# Tuning a nanobody against an IS110 transposase

The target is an IS110 family transposase from the Terrabacteria group, or possibly one domain of it.

Target sequence: MTKSCNHSDLANAALFRVVIVRMRWHEPTKTYVARRTVQRLSKREIIRCLKRYVAREIYHLICKPHPTPEVPDVSHA

Starting nanobody: QLQLVESGGGLVQAGGSMRLSCAASRNIINYYMGWHRQAPGKQRELVAKIYGGGTTYADSVKGRFTISRDNTKNTVYLQMNSLKVEDTAVYYCAAPDAYTLEDYWGQGTQVTVSS

Folding the sequences together gives this model.
Amino acid sequence: MTKSCNHSDLANAALFRVVIVRMRWHEPTKTYVARRTVQRLSKREIIRCLKRYVAREIYHLICKPHPTPEVPDVSHA
Amino acid sequence: QLQLVESGGGLVQAGGSMRLSCAASRNIINYYMGWHRQAPGKQRELVAKIYGGGTTYADSVKGRFTISRDNTKNTVYLQMNSLKVEDTAVYYCAAPDAYTLEDYWGQGTQVTVSS
Repeated sequence: MTKSCNHSDLANAALFRVVIVRMRWHEPTKTYVARRTVQRLSKREIIRCLKRYVAREIYHLICKPHPTPEVPDVSHA
Repeated sequence: QLQLVESGGGLVQAGGSMRLSCAASRNIINYYMGWHRQAPGKQRELVAKIYGGGTTYADSVKGRFTISRDNTKNTVYLQMNSLKVEDTAVYYCAAPDAYTLEDYWGQGTQVTVSS
């Protein structure tokens, strides 16, 4: 069995904590939050999107050598 | 828990330079770190922050102060050039706690700029 590489391998509480720290300390994440707030997404929706991006970064770290963490691009609703 | 210890402060003449150090009790390669300062009678304010591949500076220090880190020494530095009397403050190193969602703070180091 090859190792399982999906964001379900990550505890949701851990993803939430990474996102909350980034929202306070990571300037590109703050810019994303400001933009999505202007687009009238709720804080809960913004956090959900950010959690998916963190999970995707970790997936690429586990399953692909040398992934580069990125702030999400403009997403489609 | 993460512990932060500032050093390098002291007395310096206006126009001079000084480097502050913040030693961390464990590897900081994946942590965010920042310098704040508090002048007497004023609120603590952000001076500089390092976050992954980026930095942020307060407008009052841009072009004069530089934040950097040496992950092999678990240390973050604040290089302060062209110091002014209004830079006089206690300088604190800070980092976020991913578990409690509160910040860790050092004990502070005094910087005094004389004219």

The site is mostly helical, including target Arg17, Val21, Arg22, Arg24, Trp25, Glu27, Glu57 and Leu61, with His26 in a loop. Numbering is sequential along each chain, with no antibody scheme. Every structure and binding outcome here is computed, not measured.

## 1. I28S, T56I, L101G

Binder Leu101, in CDR3, rests against target Arg17 and Ile20, and its backbone hydrogen-bonds to Arg24. Thr56, in CDR2, grazes target Glu27, while Ile28, in CDR1, makes no lasting contact.

Predicted binding is improved, and this becomes the working design. Ile56 packs against target Glu27, Gly101 keeps only the backbone bond, and binder Tyr99 gains a backbone bond to target Arg17. Removing the leucine may let CDR3 settle closer, though no replacement can be credited alone.

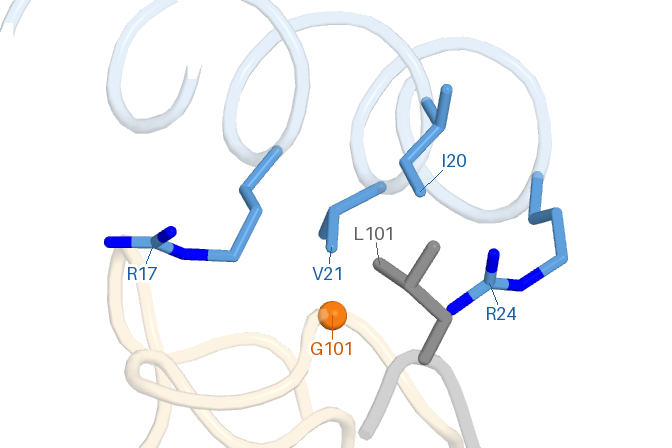
L101G beside target Arg17, Ile20 and Arg24, with the old side chain gray, the new one orange and the target blue. In every panel, a dashed line is a polar contact in that particular model; the discussion ignores those that don't recur across predictions.

## 2. Y32F, P96A, D103E

Binder Tyr32 and Pro96 lie against target Val21 and Trp25, with Tyr32 also reaching His26. Asp103 forms a salt bridge with target Arg24 and a hydrogen bond with Trp25.

Predicted affinity is higher, so the replacements are carried forward. The pose shifts: Phe32 meets target Arg22, Trp25, His26 and Val71, Ala96 retains Trp25, and Glu103 keeps both polar links while touching Val21. Binder Ala98 gains a backbone bond to target Arg22, while Tyr99 and Gly101 lose theirs. The longer acid may suit this new seating.

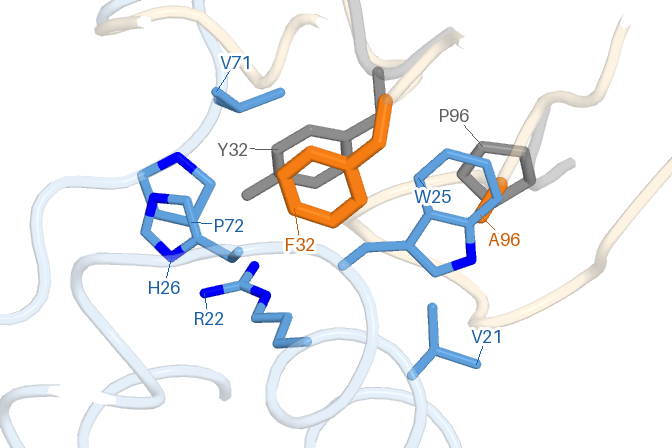
Y32F and P96A near target Val21, Arg22 and Trp25, with the old binder overlaid on the new pose.

## 3. F32L, D97Y, E103F

Binder Phe32 covers the patch around target Trp25, Asp97 brushes target Val21, and Glu103 pairs with target Arg24.

Predicted binding is greatly reduced, and the design is dropped. No reliable pose emerges, so harm from losing the ring at 32 or the charge at 103 is only an inference.

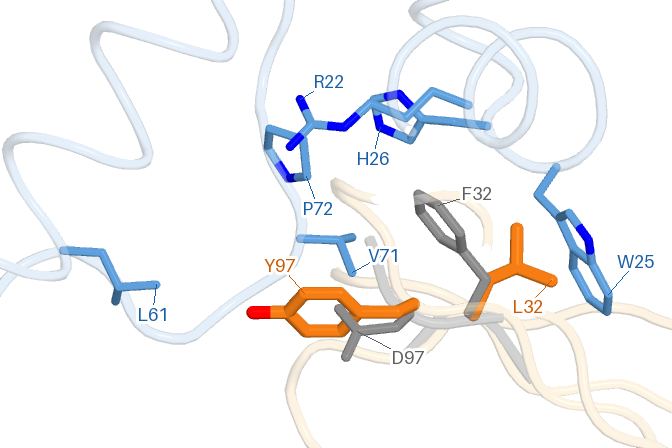
F32L and D97Y overlaid on the earlier pose, near target Arg22, Trp25 and His26.

## 4. G52E, A96V, G101D

Binder Gly52 skims target Val71, Ala96 contacts target Trp25, and Gly101 lightly touches target Arg17, Val18 and Val21.

This is expected to be a much weaker binder, with no dependable placement. Each replacement adds bulk, so crowding is plausible.

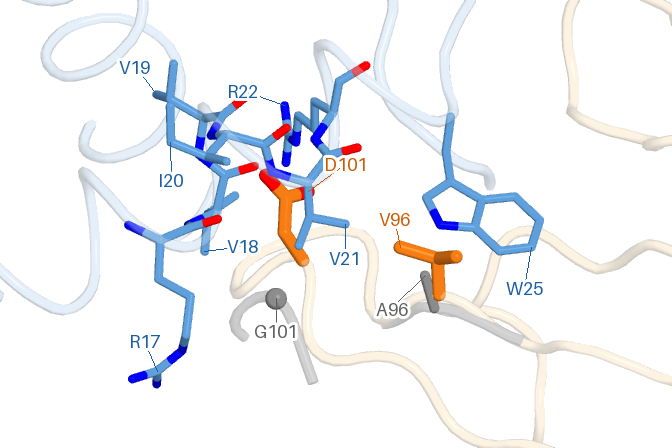
G101D and A96V on the earlier pose, near target Arg17, Val21 and Trp25.

## 5. G34V, E103Q

Binder Gly34 just reaches target Trp25, and Glu103 bonds to target Arg24 and Trp25.

The pair is predicted to be strongly deleterious, leaving the pose uncertain. Glutamine can hydrogen-bond but cannot form a salt bridge, and valine might crowd the tryptophan.

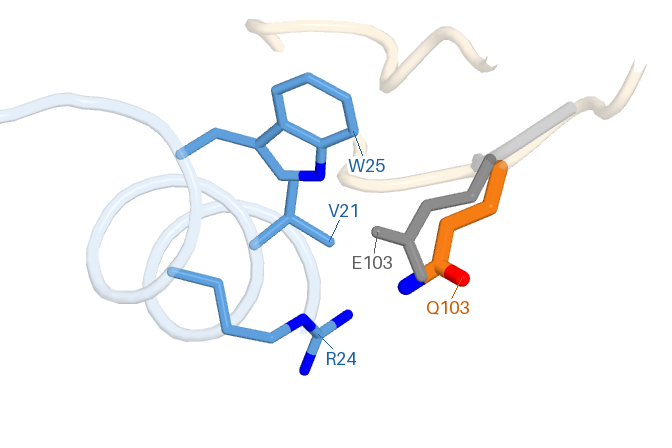
E103Q on the earlier pose, beside target Val21, Arg24 and Trp25.

## 6. S28I, Y31L, F32Y

In CDR1, Ser28 and Tyr31 have no stable partners, while Phe32 touches target Arg22, Trp25, His26 and Val71.

Predicted binding is essentially unchanged, and the working design stands. Tyr32 covers a similar patch, trading target Val71 for Val21, and the other new residues stay unengaged. Either aromatic ring appears to fit.

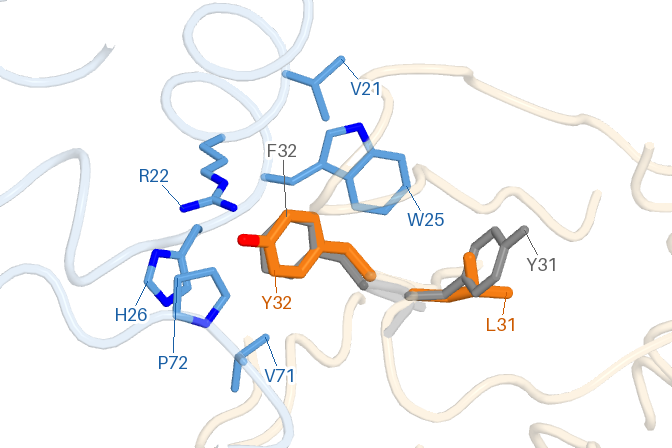
F32Y and Y31L with target Val21, Arg22, Trp25 and His26.

## 7. F32L, G52K, D97T

Binder Phe32 leans on target Trp25 and its neighbours, while Gly52 and Asp97 graze target Val71 and Val21, respectively.

Predicted affinity is far lower, with no trustworthy pose. Both designs containing Leu32 fare badly, suggesting that a flat ring matters, but both also remove binder Asp97.

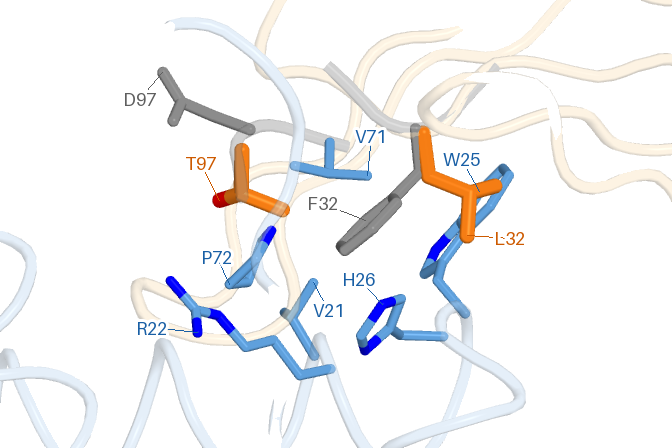
F32L and D97T on the earlier pose, near target Val21, Trp25 and His26.

## 8. N30Y, K49H, E103D

Binder Lys49, in CDR2, forms a salt bridge with target Glu27 and bonds to the backbone of Arg24 and Trp25. Asn30 brushes target Pro69, and Glu103 pairs with target Arg24.

Predicted binding is sharply reduced, and the new contacts cannot be assigned. Histidine, shorter and mostly uncharged, probably cannot reproduce the lysine's links, and the shorter acid may contribute.

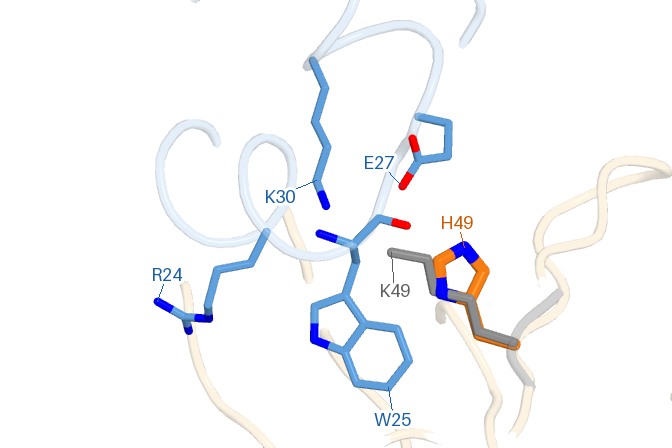
K49H on the earlier pose, near target Arg24, Trp25 and Glu27.

## 9. I56K, A98E, E103T

Binder Ile56 contacts target Glu27, the Ala98 backbone bonds to target Arg22, and Glu103 holds target Arg24 and Trp25.

The design is expected to be a weaker binder and is set aside. Lys56 adds a salt bridge to target Glu27 and Glu98 keeps the backbone bond, but Thr103 loses both polar links. The new bridge apparently does not compensate.

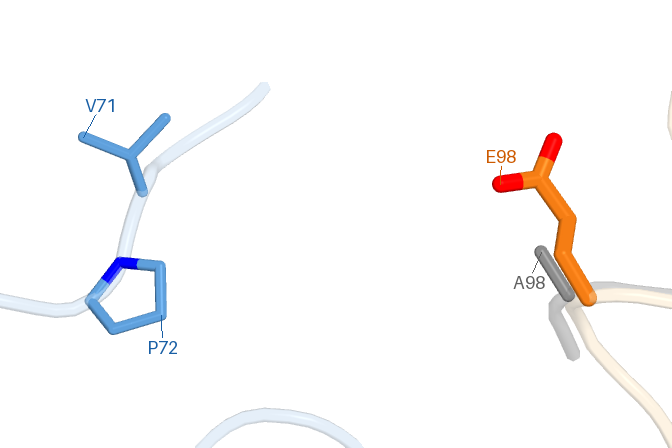
A98E with target Val71 and Pro72.

## 10. A94I, D97L, E103D

In CDR3, Ala94 sits against target Trp25, Asp97 skims target Val21, and Glu103 bridges to target Arg24.

These replacements are predicted to be highly deleterious, and no clear pose results. Branched isoleucine may not fit beside the tryptophan, although either changed acid could also matter.

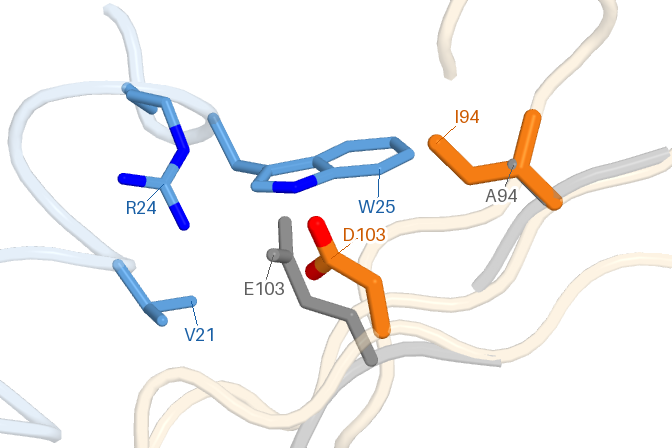
E103D and A94I on the earlier pose, near target Val21, Arg24 and Trp25.

## 11. I56Y, A98R, Y99V

Binder Tyr99 lies against target Glu57 and Leu61 and bonds to the Glu70 backbone. Ile56 touches target Glu27, and Ala98 bonds to target Arg22.

Predicted affinity is lower. Tyr56 retains its contact, but Val99 touches only target Ile58. Arg98 forms a salt bridge with target Glu57 while approaching the positive Arg22. Repulsion and lost aromatic packing may outweigh that bridge.

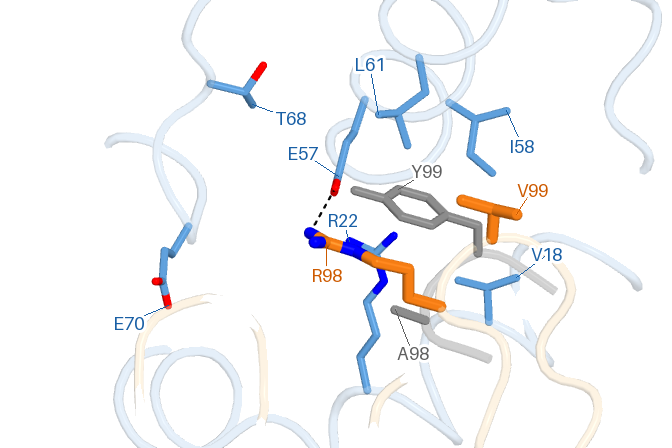
Y99V and A98R among target Arg22, Glu57, Ile58 and Leu61.

## 12. G54S, A98P

Binder Gly54 has no persistent contact, and Ala98 bonds to target Arg22 through its backbone.

The pair is predicted to be beneficial and joins the working design. Pro98 keeps the bond, and Ser54 remains unengaged. Binder Tyr99 gains a hydrogen bond to target Glu57 and Phe32 picks up target Val21, while Tyr51 releases target Glu27 and Pro28. Proline restricts the backbone and may steady CDR3, though its effect is not isolated.

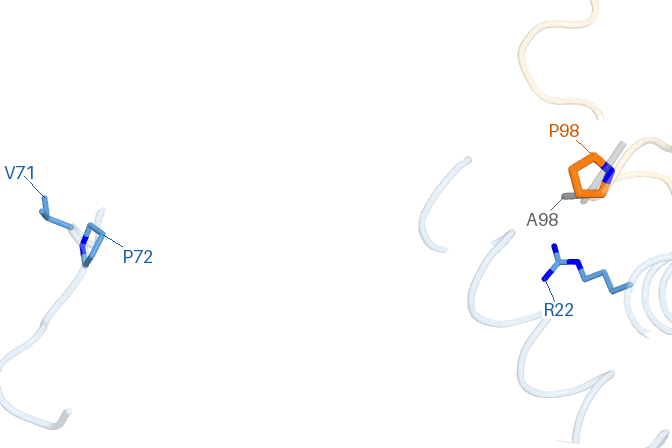
A98P beside target Arg22, Val71 and Pro72.

## 13. F32Y, G101L, E103D

These replacements restore starting residues. Binder Phe32 and Glu103 both engage target Trp25, and Gly101 grazes the target helix around Val18.

Predicted binding is greatly reduced, with no reliable pose. Leu101 fits in the starting nanobody, so any crowding presumably arises from the shifted seating.

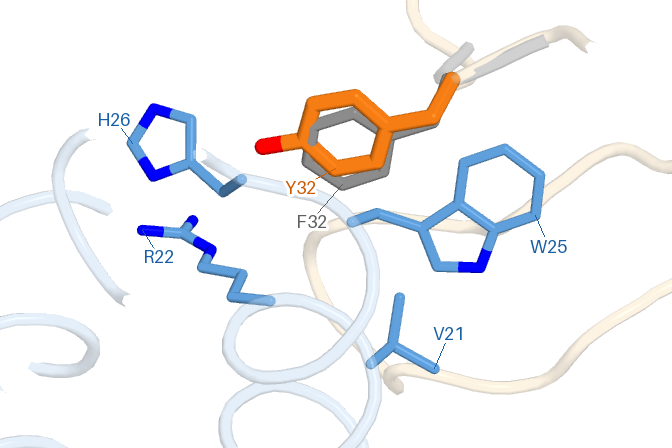
F32Y on the earlier pose, near target Val21, Arg22, Trp25 and His26.

## 14. F32Y, G53D, I56T

Binder Phe32 covers target Val21, Arg22, Trp25 and His26, Ile56 meets target Glu27, and Gly53 has no regular partner.

A weaker binder is expected. Tyr32 retains only target Trp25, Thr56 hardly reaches target Glu27, and Asp53 stays unengaged. Binder Tyr51 loses target His26, and Tyr99 its bond to target Glu57. This general loosening probably explains the decline.

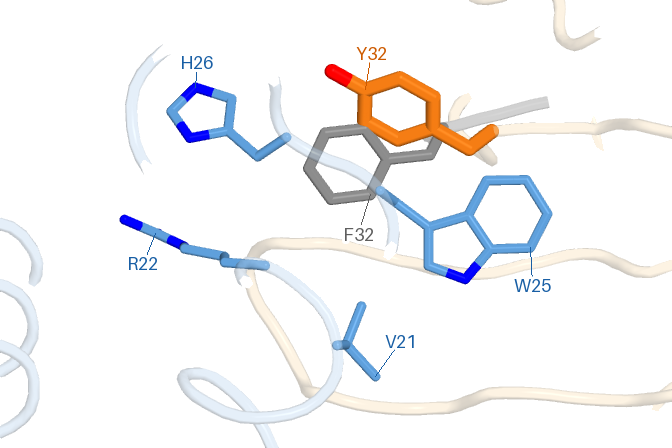
F32Y with target Val21, Arg22, Trp25 and His26.

## 15. F32T, G34W, K49R

Binder Phe32 and Lys49 pack against target Trp25, which Gly34 brushes. Lys49 also pairs with target Glu27.

Predicted affinity is much lower, and the placement is uncertain. Removing one ring while adding bulk nearby may spoil the fit around the tryptophan, even though arginine preserves the charge.

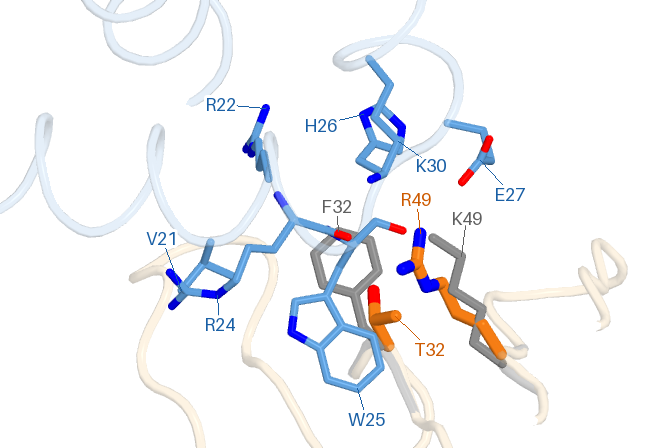
K49R and F32T on the earlier pose, near target Trp25, His26 and Glu27.

## 16. M33R, G101Y

Binder Met33 only skims target Trp25, as Gly101 does target Arg17, Val18 and Val21.

The combination is predicted to be severely deleterious. Without a dependable pose, contacts cannot explain this. Tyrosine might collide with the helix, or arginine might disturb the nanobody's fold.

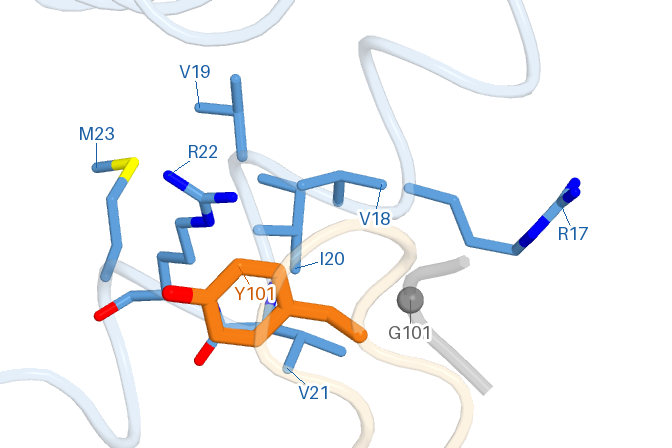
G101Y on the earlier pose, near target Arg17, Val18 and Val21.

## 17. F32Y, I56T, E103D

Binder Phe32 covers the patch around target Trp25, Ile56 rests on target Glu27, and Glu103 links target Arg24 and Trp25.

Predicted binding is reduced. Tyr32 keeps the ring's contacts, but Thr56 only grazes target Glu27. Asp103 retains the salt bridge without the bond to target Trp25, and binder Tyr99 loses its bond to target Glu57. Aspartate may be too short to serve both partners in this pose.

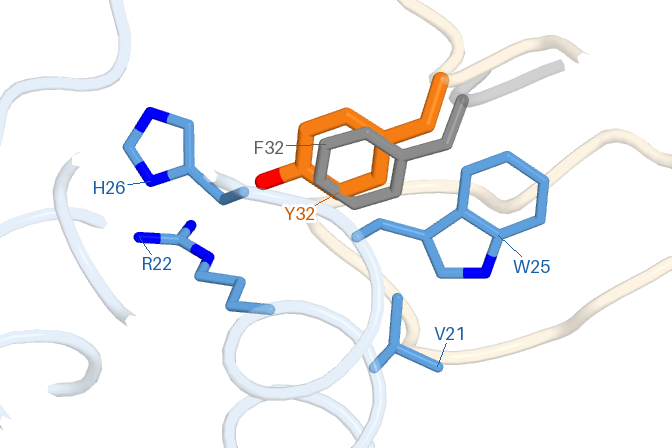
F32Y beside target Val21, Arg22, Trp25 and His26.

## What this target wants

Design 12 is the best overall, carrying I28S, Y32F, G54S, T56I, P96A, A98P, L101G and D103E. Its predicted binding is far better than the starting nanobody's, though the modelled interface is only moderately confident.

Final sequence: QLQLVESGGGLVQAGGSMRLSCAASRNSINYFMGWHRQAPGKQRELVAKIYGGSTIYADSVKGRFTISRDNTKNTVYLQMNSLKVEDTAVYYCAAADPYTGEEYWGQGTQVTVSS

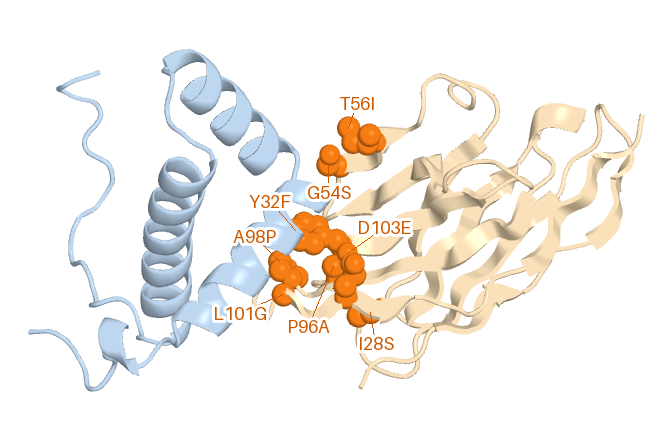
The final complex, with the target pale blue, the binder pale orange and side chains that differ from the start as orange spheres.

The predictions favor a binder built around target Trp25. They support an aromatic ring at binder position 32, small residues at 34, 94 and 96, Lys49 paired with target Glu27, and Glu103 reaching both target Arg24 and Trp25. At the edges, they favor Ile56 against target Glu27, Tyr99 against target Glu57 and Leu61, and a CDR3 containing Pro98 and Gly101.

Because the replacements come in groups, individual preferences remain inferences. The predictions argue against shortening or neutralizing binder Glu103, removing the rings at 32 or 99, and adding bulk at 34, 52 or 101, where light contact may mean little spare room. New salt bridges at the edge do not appear to repay the loss of established contacts.